Antibody Fv design against a bacterial HTH arsR-type domain-containing protein

Target sequence: MPHDDDAVWRALANPLRRAILDVLRTGPRTTGELVEALETSRHVVMQHLGVLREADLVLVEPRGRKRVNHLNPVPIQQIHQRWVAHYEENWAAALVGLKHAVEGAGQEDEDVG

Starting Fv: VH: EVQLQQSGAELVKAGASVKLSCPASGLNFEELFLHWVKQRPEQGLEWIGRIDVYDGDTKFDPKFQGKATITADTSSNTAYLQLSSLTSEDTAVYYCARFSAVEPHYWGQGTTLTVSS VL: DIQMTQSSSSFSVSLGDRVTITCKATEDVARDLAWYQQKPGSAPRLLISGGTTLHTGVPSRFSGSGSGKDYTLSITSLQTEDVATYYCQQHLDLPVTFGGGTKLEIK

Predicted structure:
């Protein structure tokens, strides 16, 4: 399934789906292994895996009678490139400017008044 | 909401067996993993094992293989820990617990087991 | 198996102190990490789940941080009732493992 920005953002806007991705970051897991690590409803985990597959965030590898879920980091890397990397630089510059303003103001205010 | 109401203190002779109970309420018992944890006096927490109530599957720490048995009864929403061939090393508080990555964790109040010689 | 190591078995502390307890895992636990407080004669009480989430009813002077293998429990402005033993726990993989505990004692 091709991913799309809106689908990826919607998929990431849920704590259980983020927890699933965090578990899969440590290695691929069967659905049963995910249920065990998360210890929540089996049917809910399966529903959320469906959403993650539709967003191309999870890929399924057939392995005999088992299905192994893998994290696909590509859609997240694309969000990082498109949005976060550009804004990250701006925030760093703003924080450096604020630091200089606070430190300069503090030093000037140390005059005996 | 969720309650894990463990059975009361037990005093048992060495060599015997004991079965500790953990009735659970306020949750969907058939969807649970229930864990058992041992704590000897002035010691840390040791995981014994857990049961996946959905299919009855059990997993144990290797040092409790052959010592511990975990079962669940869905008609009474109760998990059980059975300990066999008791020795003084089995004197401890035993907790049942529910863990979750996304929901609150719950602990029973603990059952104190004392094994007499 | 994933082993959990707490850096100190005990701290001597003063009321009002900021206390930091660390927990290291031998493998990435994906924030499947909890912090518990335990007082003698009582079951462990959940403080922090998911590495950082403050459990309902726990005072805001408690906080959790960290990711991957390294996690921290912080207590600001230590109170008398915070004298207890603190444990970290992972349950990403079986066997579930706990840190060895860190006991706080008042000087």
């Amino acid at each position: 399934m091709p991913h799309d920005d809106d689908a990826v953002w919607r998929a990431l806007a849920n704590p259980l789906r983020r927890a699933i991705l965090d578990v899969l970051r440590t290695g691929p897991r069967t659905t049963g292994e995910l249920v065990e690590a998360l210890e929540t409803s089996r049917h809910v985990v399966m529903q959320h895996l469906g959403v993650l597959r539709e967003a191309d965030l999870v890929l399924v590898e057939p392995r005999g009678r088992k299905r192994v879920n893998h994290l696909n980091p590509v859609p997240i890397q694309q969000i990082h490139q498109r949005w976060v990397a550009h804004y990250e630089e701006n925030w760093a510059a703003a924080l450096v400017g604020l630091k200089h303003a606070v430190e300069g103001a503090g030093q000037e205010d140390e005059d005996v008044g | 909401e969720v309650q894990l109401q463990q059975s009361g203190a037990e005093l048992v002779k060495a060599g015997a067996s004991v079965k500790l109970s953990c009735p659970a309420s306020g949750l969907n018992f058939e969807e649970l993993f229930l864990h058992w944890v041992k704590q000897r006096p002035e010691q840390g927490l040791e995981w014994i094992g857990r049961i996946d109530v959905y299919d009855g599957d059990t997993k144990f720490d290797p040092k409790f293989q052959g010592k511990a048995t975990i079962t669940a009864d869905t008609s009474s929403n109760t998990a059980y820990l059975q300990l066999s061939s008791l020795t003084s090393e089995d004197t401890a508080v035993y907790y049942c617990a529910r863990f979750s990555a996304v929901e609150p964790h719950y602990w029973g109040q603990g059952t104190t087991l004392t094994v007499s010689s | 198996d994933i082993q959990m190591t707490q850096s100190s078995s005990s701290f001597s502390v003063s009321l009002g102190d900021r206390v930091t307890i660390t927990c290291k895992a031998t493998e990435d636990v994906a924030r499947d990490l909890a912090w518990y407080q335990q007082k003698p004669g009582s079951a462990p009480r959940l403080l922090i789940s998911g590495g950082t989430t403050l459990h309902t009813g726990v005072p805001s002077r408690f906080s959790g941080s960290g990711s991957g293998k390294d996690y921290t429990l912080s207590i600001t402005s230590l109170q008398t009732e915070d004298v207890a033993t603190y444990y970290c726990q992972q349950h990403l993989d079986l066997p579930v493992t706990f840190g060895g505990g860190t006991k706080l004692e008042i000087k």

The site lay on the target's helical residues from Pro15 to Thr26 and Val35 to Leu38, with Arg29 and the loop beginning at Glu39. The heavy chain gathered around that loop, while the light chain lay mainly along the helices. Numbering is sequential in each chain; antibody residues are marked heavy or light, and unmarked residues are the target's.

All structures and outcomes here were computed, and none was checked by experiment. Each candidate was made from and compared with the reference, the best design so far, initially the starting Fv.

1. The first candidate was heavy p.Phe33Lys/p.Arg50Lys/p.Tyr54Glu / light p.His91Tyr. Heavy Phe33 had rested on Val35, Glu36 and Glu39, heavy Arg50 had formed a salt bridge with Glu36, and heavy Tyr54 had lain against Arg42. Light His91 had touched Glu39 and hydrogen-bonded to the Ala37 backbone. Predicted binding was greatly reduced, and no reliable pose emerged. Lysine's charge may have been a poor substitute for aromatic packing, even beside glutamates, but no mutation was isolated.

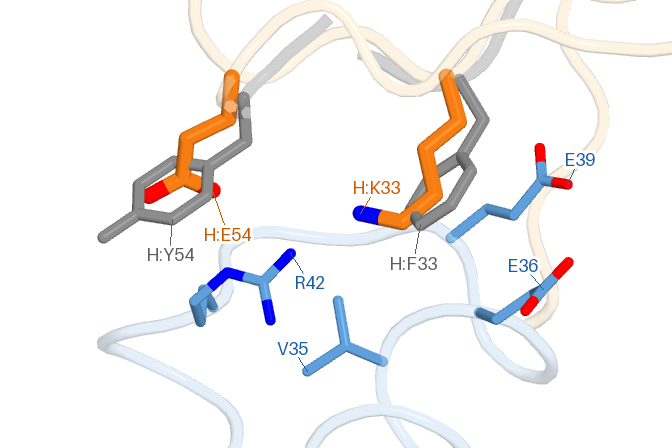
Heavy p.Phe33Lys/p.Tyr54Glu is laid onto the reference pose near Val35, Glu36, Glu39 and Arg42, with old side chains gray, new ones orange and target residues blue. Each close-up shows one of several predicted models, with close polar atoms joined by dashes; the discussion ignores those that don't recur across predictions.

2. Heavy p.Phe99Gly / light p.His91Arg replaced a phenylalanine that grazed Glu39 and the histidine beside Ala37 and Glu39. The pair was predicted to be severely damaging. The Fv could not be placed with confidence. Glycine may have loosened CDR-H3, or arginine may have been too long for the space.

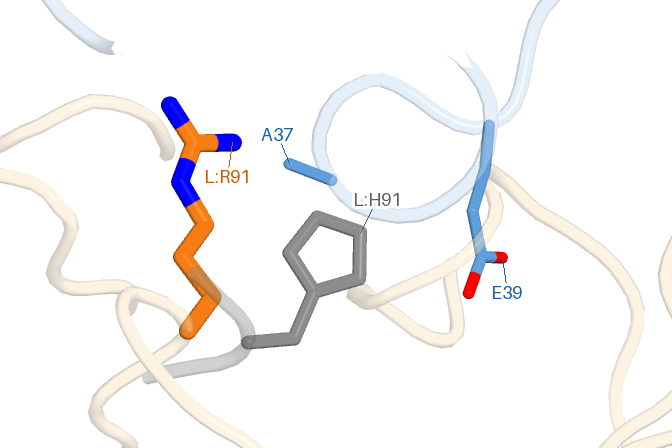
Light p.His91Arg is overlaid on the reference pose beside Ala37 and Glu39.

3. Heavy p.Tyr54Phe / light p.Leu92Asp altered the ring against Arg42 and the CDR-L3 leucine lying on Val23 and Thr26. This candidate was expected to be a much weaker binder, and its position was uncertain. Burying a carboxylate against valine is costly, making the light mutation the likelier cause.

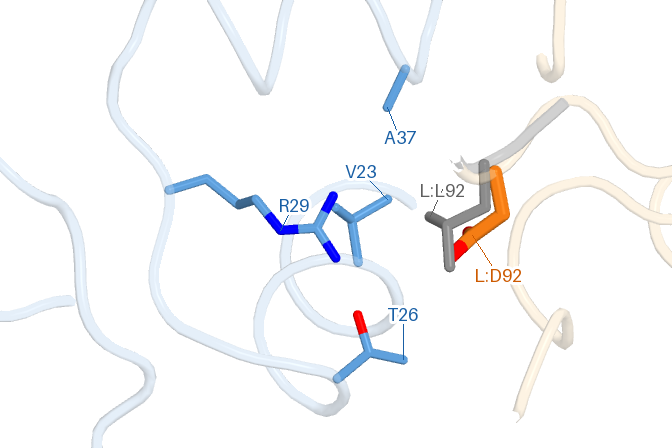
Light p.Leu92Asp is superimposed on the reference pose near Val23, Thr26 and Arg29.

4. In heavy p.Ser100Arg / light p.His91Leu, the outgoing CDR-H3 serine had hydrogen-bonded to the backbone of Leu38 and Glu39, and the histidine to that of Ala37. Predicted binding was reduced. Heavy Arg100 leaned on Glu39 without those bonds, and light Leu91 only brushed Ala37. Heavy Phe33 and heavy Arg98 also lost their hold on Glu39, and heavy Val102 left Leu16, suggesting that the disturbance had spread.

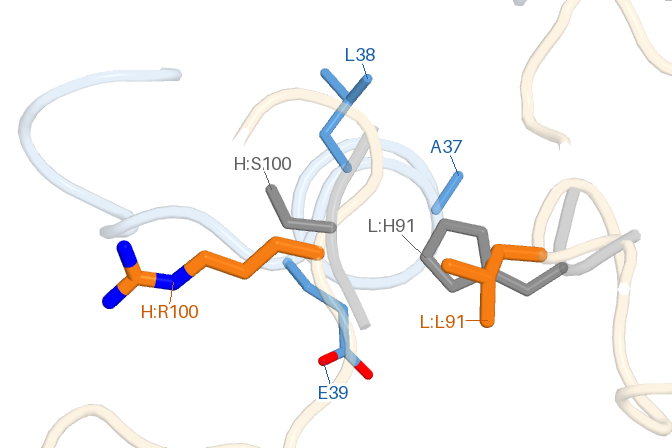
Heavy p.Ser100Arg / light p.His91Leu is shown with Ala37, Leu38 and Glu39.

5. Heavy p.Ser100Glu / light p.Leu92Asn changed the same backbone-binding serine and the leucine on Val23 and Thr26. The mutations were expected to reduce affinity sharply. No dependable pose was found. Glutamate may have been repelled by Glu39, while asparagine probably offered Val23 too little nonpolar surface.

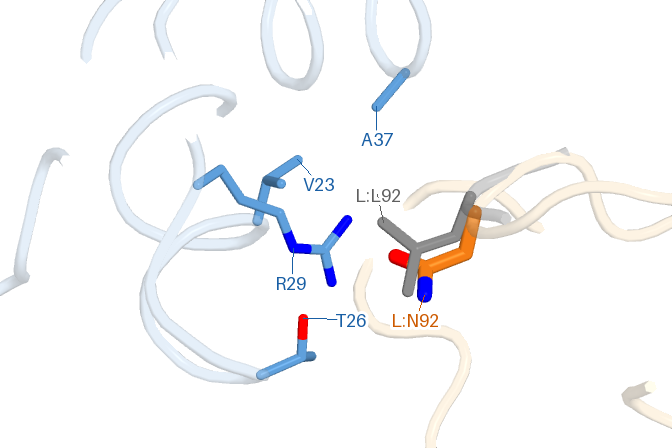
Light p.Leu92Asn is placed on the reference pose by Val23, Thr26 and Arg29.

6. Heavy p.Tyr54Leu / light p.Arg31Asn exchanged the CDR-H2 tyrosine against Arg42 and a CDR-L1 arginine with no lasting contact. Predicted binding was improved, and this candidate became the reference. Light Asn31 hydrogen-bonded to Asp22, whereas heavy Leu54 found no stable partner and heavy Asp52 lost its salt bridge to Arg42. Engaging Arg42 thus appeared dispensable. The new bond may have helped, although the two mutations were not separated.

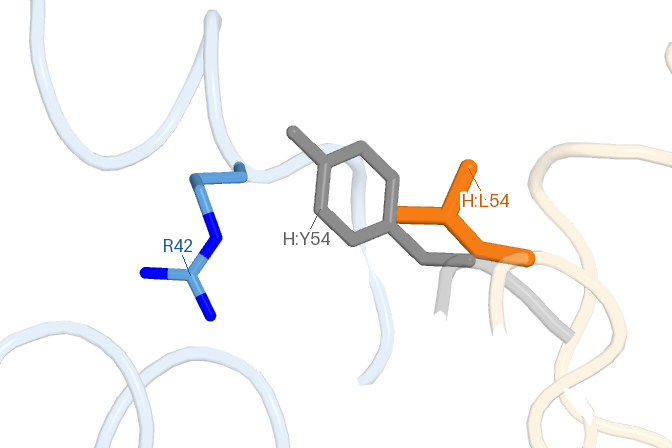
Heavy p.Tyr54Leu is shown with Arg42.

7. Next came heavy p.Phe33Glu/p.Phe99Leu/p.Ser100Gly / light p.Asn31Leu. Heavy Phe33 had covered Val35 and Glu39, heavy Phe99 had skimmed Glu39, heavy Ser100 had bonded to its backbone, and light Asn31 had bonded to Asp22. The set was predicted to be highly damaging, with no trustworthy pose. Placing an acid near Glu39 while removing hydrogen-bonding side chains was a plausible cause.

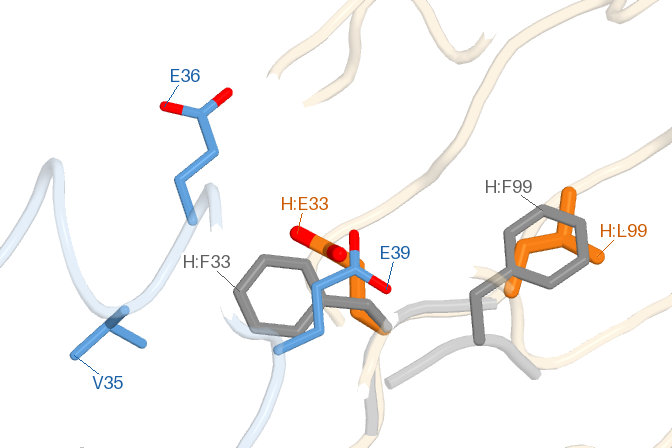
Heavy p.Phe33Glu/p.Phe99Leu is laid onto the reference pose near Val35, Glu36 and Glu39.

8. Heavy p.Phe33Tyr/p.Phe99Glu added a hydroxyl to the ring on Val35 and Glu39 and replaced the ring that grazed Glu39. Predicted binding was again greatly reduced, leaving the contacts unresolved. Repulsion between glutamates may have contributed, so the tyrosine could not be judged alone.

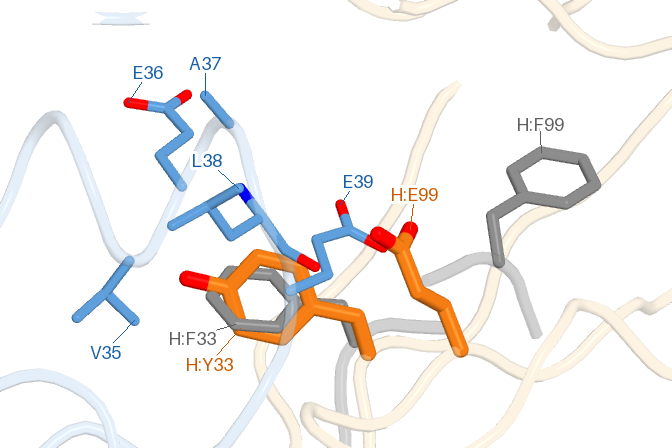
Heavy p.Phe33Tyr/p.Phe99Glu is overlaid on the reference pose along Val35 to Glu39.

9. Heavy p.Glu30Ala / light p.Asp32Ile removed two acids, the first without a regular contact and the second just reaching Ala37. The pair was expected to enhance affinity and was carried into the new reference. Light Ile32 settled against Val23, while light His91 lost the hydrogen bond and packing it had been making with Glu39. Trading a charge for a hydrophobic contact probably suited Val23, though the heavy mutation may also have contributed.

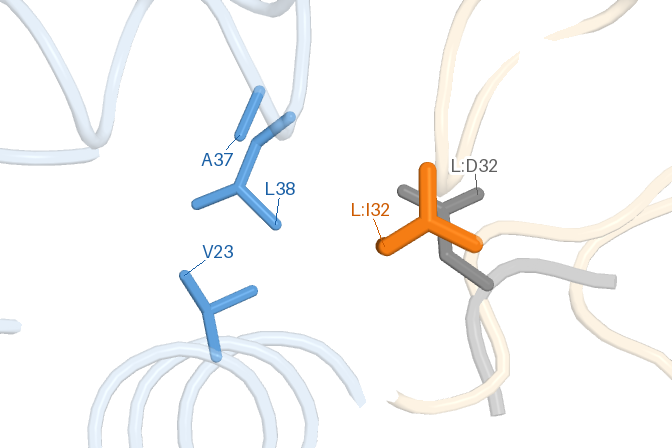
Light p.Asp32Ile is shown among Val23, Ala37 and Leu38.

10. Light p.Ile32Val/p.Leu92Pro changed the isoleucine on Val23 and the leucine on Val23 and Thr26. A weaker binder was expected. Light Val32 only skimmed Val23 and Ala37, and light Pro92 scarcely reached Ala37. The smaller side chains apparently left Val23 poorly covered.

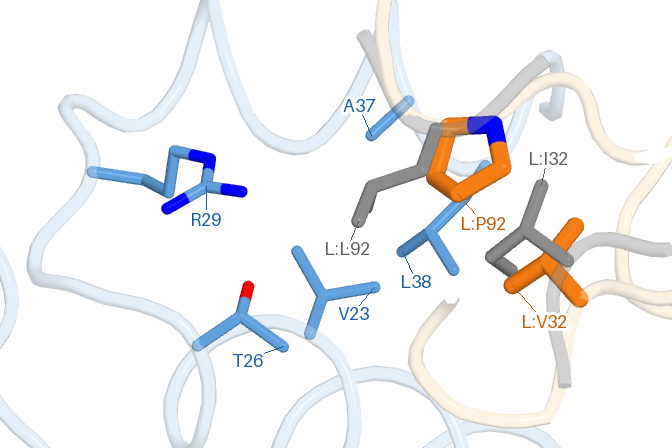
Light p.Ile32Val/p.Leu92Pro appears with Val23, Thr26 and Ala37.

11. In light p.Ala30Ser/p.Leu92Tyr, the original alanine had touched Asp22, and the leucine Val23 and Thr26. Predicted binding was strongly reduced. Yet light Ser30 added a hydrogen bond to the Asp22 backbone, and light Tyr92 stayed on Val23 while bonding to Thr26 and Arg29. Meanwhile light Ile32 lost Val23, and light Asp93 lost its salt bridge to Arg29. The bulky ring may have displaced its neighbors at a cost the new bonds could not repay.

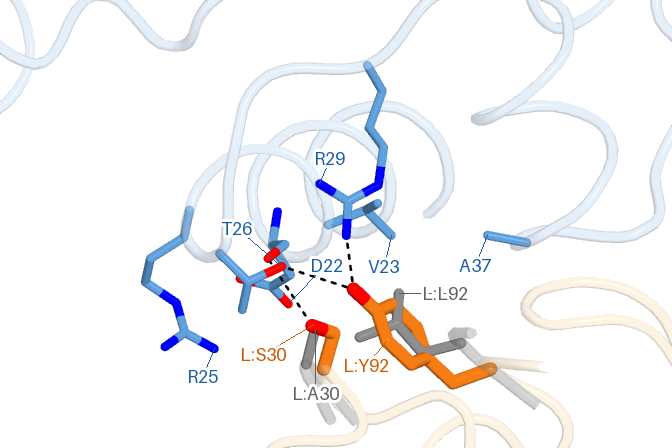
Light p.Ala30Ser/p.Leu92Tyr is shown with Asp22, Val23, Thr26 and Arg29.

12. This candidate carried heavy p.Arg50Thr/p.Glu103Asp / light p.Asp28Glu/p.Leu92Glu. Heavy Arg50 had paired with Glu36, and heavy Glu103 had hydrogen-bonded to Thr40. Light Asp28 had paired with Arg25 and touched Thr26, and light Leu92 had covered Val23 and Thr26. The combination was expected to reduce affinity. The Fv adopted a different pose, with light Glu92 touching and hydrogen-bonding to His48 and the other new residues lacking stable contacts. Losing several anchors together probably made the original arrangement less favorable.

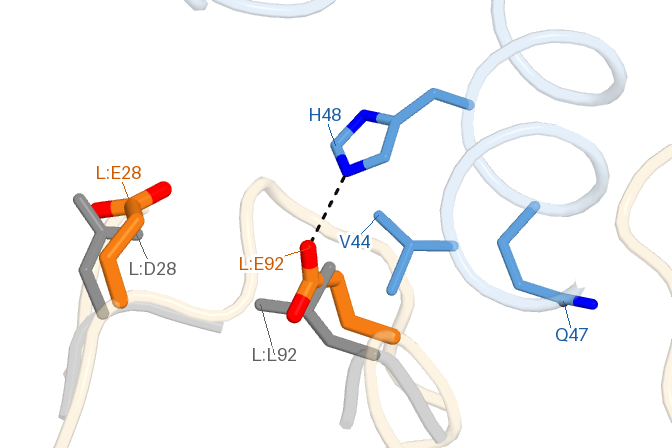
Light p.Asp28Glu/p.Leu92Glu is shown with Val44, Gln47 and His48, the reference Fv being laid onto the new pose.

13. Heavy p.Phe33Val/p.Arg98Phe / light p.Asp28Ser/p.Leu94Ser followed. Heavy Phe33 had spanned Val35, Glu36 and Glu39, and heavy Arg98 had bonded to the Glu39 backbone. Light Asp28 had engaged Arg25 and Thr26, and light Leu94 had rested on Glu36. A far weaker binder was expected, and no convincing pose was obtained. Loss of both packing and polar anchors was the likely explanation.

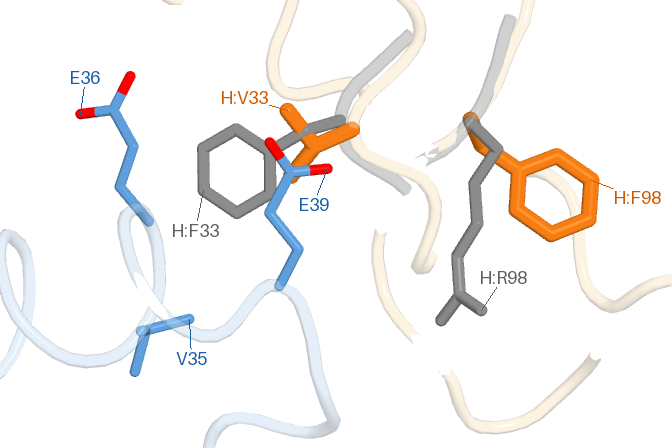
Heavy p.Phe33Val/p.Arg98Phe is superimposed on the reference pose by Val35, Glu36 and Glu39.

14. Heavy p.Ser100Ile / light p.Leu92Ile replaced the serine bonded to the Leu38 and Glu39 backbone and the leucine on Val23 and Thr26. The pair was predicted to be damaging. Light Ile92 kept the leucine's partners, but heavy Ile100 touched Glu39 without hydrogen bonding. Heavy His35 lost Glu39, and heavy Ala101 lost its backbone bond to Leu38, although heavy Arg50 gained packing against Glu36. The losses pointed toward the heavy mutation, whose branched side chain may have crowded the loop.

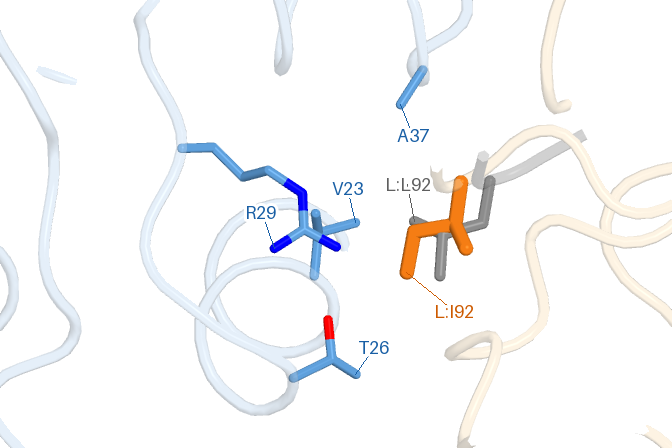
Light p.Leu92Ile appears beside Val23, Thr26, Arg29 and Ala37.

15. Heavy p.Phe99Gly/p.Ser100Leu / light p.Leu92Gly/p.Leu94Ile altered both CDR3 loops. The phenylalanine had grazed Glu39, the serine had bonded to the Leu38 and Glu39 backbone, and the leucines had together covered Val23, Thr26 and Glu36. Predicted binding was severely reduced, without a credible pose. Added flexibility, lost packing and the missing serine hydroxyl could each have contributed.

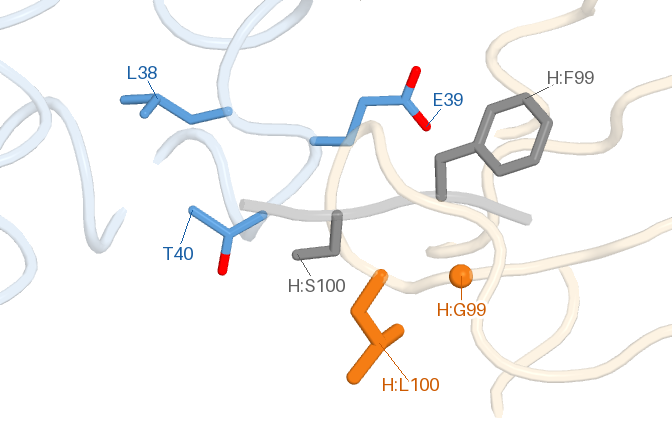
Heavy p.Phe99Gly/p.Ser100Leu is placed on the reference pose near Leu38, Glu39 and Thr40.

16. Of the residues changed by heavy p.Asp55Asn / light p.Thr53Asn/p.Asp93Ile/p.Val96Ala, only light Asp93 had held a persistent contact, its salt bridge with Arg29. The set was predicted to be advantageous and became the reference. None of the new residues made a lasting contact, so the contacts did not explain the gain. The Arg29 bridge appeared unnecessary in this setting.

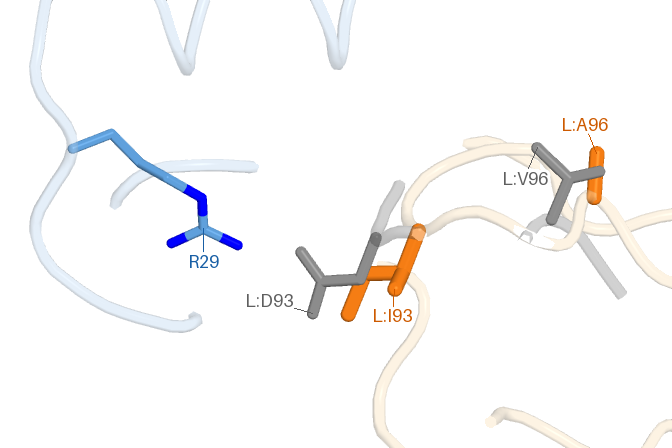
Light p.Asp93Ile/p.Val96Ala is shown with Arg29.

17. Another candidate combined heavy p.His35Phe/p.Glu103Met / light p.Ile32Thr/p.His91Tyr. Heavy His35 had hydrogen-bonded to Glu39, and heavy Glu103 to Thr40; light Ile32 had lain on Val23, and light His91 had brushed Ala37. These mutations were expected to reduce affinity greatly. The pose shifted, with both new light residues against Ala37 and neither new heavy residue in stable contact. Heavy Phe99 gained packing with Glu36, and heavy Ala101 with Thr40 and Ser41. However, heavy Phe33 left Glu39, and heavy Ser100 and heavy Ala101 lost their bonds to the Glu39 and Leu38 backbone. New packing apparently could not replace those directional bonds.

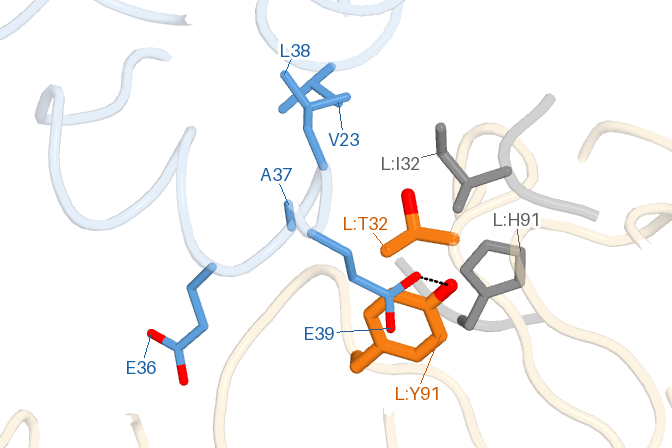
Light p.Ile32Thr/p.His91Tyr appears with Val23 and Glu36 to Glu39.

The best design was candidate 16, carrying heavy p.Glu30Ala/p.Tyr54Leu/p.Asp55Asn / light p.Arg31Asn/p.Asp32Ile/p.Thr53Asn/p.Asp93Ile/p.Val96Ala. Its predicted binding was greatly improved over the start, and its interface was modelled with confidence.

Final Fv: VH: EVQLQQSGAELVKAGASVKLSCPASGLNFAELFLHWVKQRPEQGLEWIGRIDVLNGDTKFDPKFQGKATITADTSSNTAYLQLSSLTSEDTAVYYCARFSAVEPHYWGQGTTLTVSS VL: DIQMTQSSSSFSVSLGDRVTITCKATEDVANILAWYQQKPGSAPRLLISGGTNLHTGVPSRFSGSGSGKDYTLSITSLQTEDVATYYCQQHLILPATFGGGTKLEIK

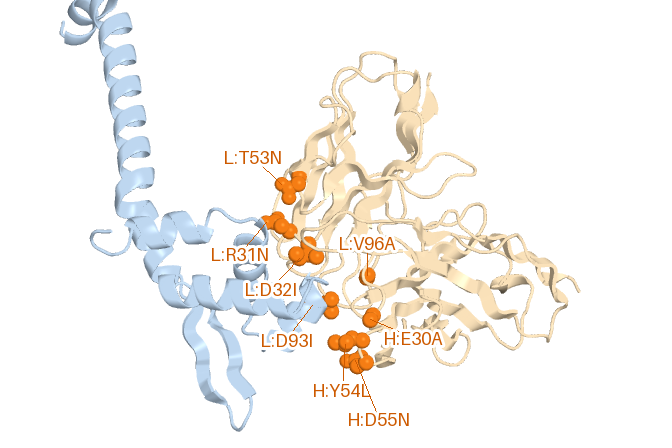
The whole final complex is shown with the target pale blue, the Fv pale orange and side chains that differ from the start as orange spheres.

The predictions favored a close, hydrogen-bonded grip on Leu38, Glu39 and Thr40. Heavy His35 bonded to Glu39, heavy Arg98 and the small polar heavy Ser100 to its backbone, heavy Ala101 to the Leu38 backbone, and heavy Glu103 to Thr40. Around them, aromatic heavy Phe33 covered Val35, Glu36 and Glu39, and nonpolar heavy Val102 met Leu16. Along the neighboring helix, the favored design placed aliphatic light Ile32 and light Leu92 on Val23, small light Ala30 on Asp22, and acidic light Asp28 opposite Arg25.

The predictions disfavored candidates that added acids near Glu39, put shorter or more polar side chains in place of those covering Val23, or replaced heavy Phe33, heavy Ser100 or light His91, although such mutations always came with others. Salt bridges to Arg29 and Arg42 could be given up. Overall, the models favored preserving the hydrogen bonds around Glu39 while keeping Val23 under hydrophobic cover.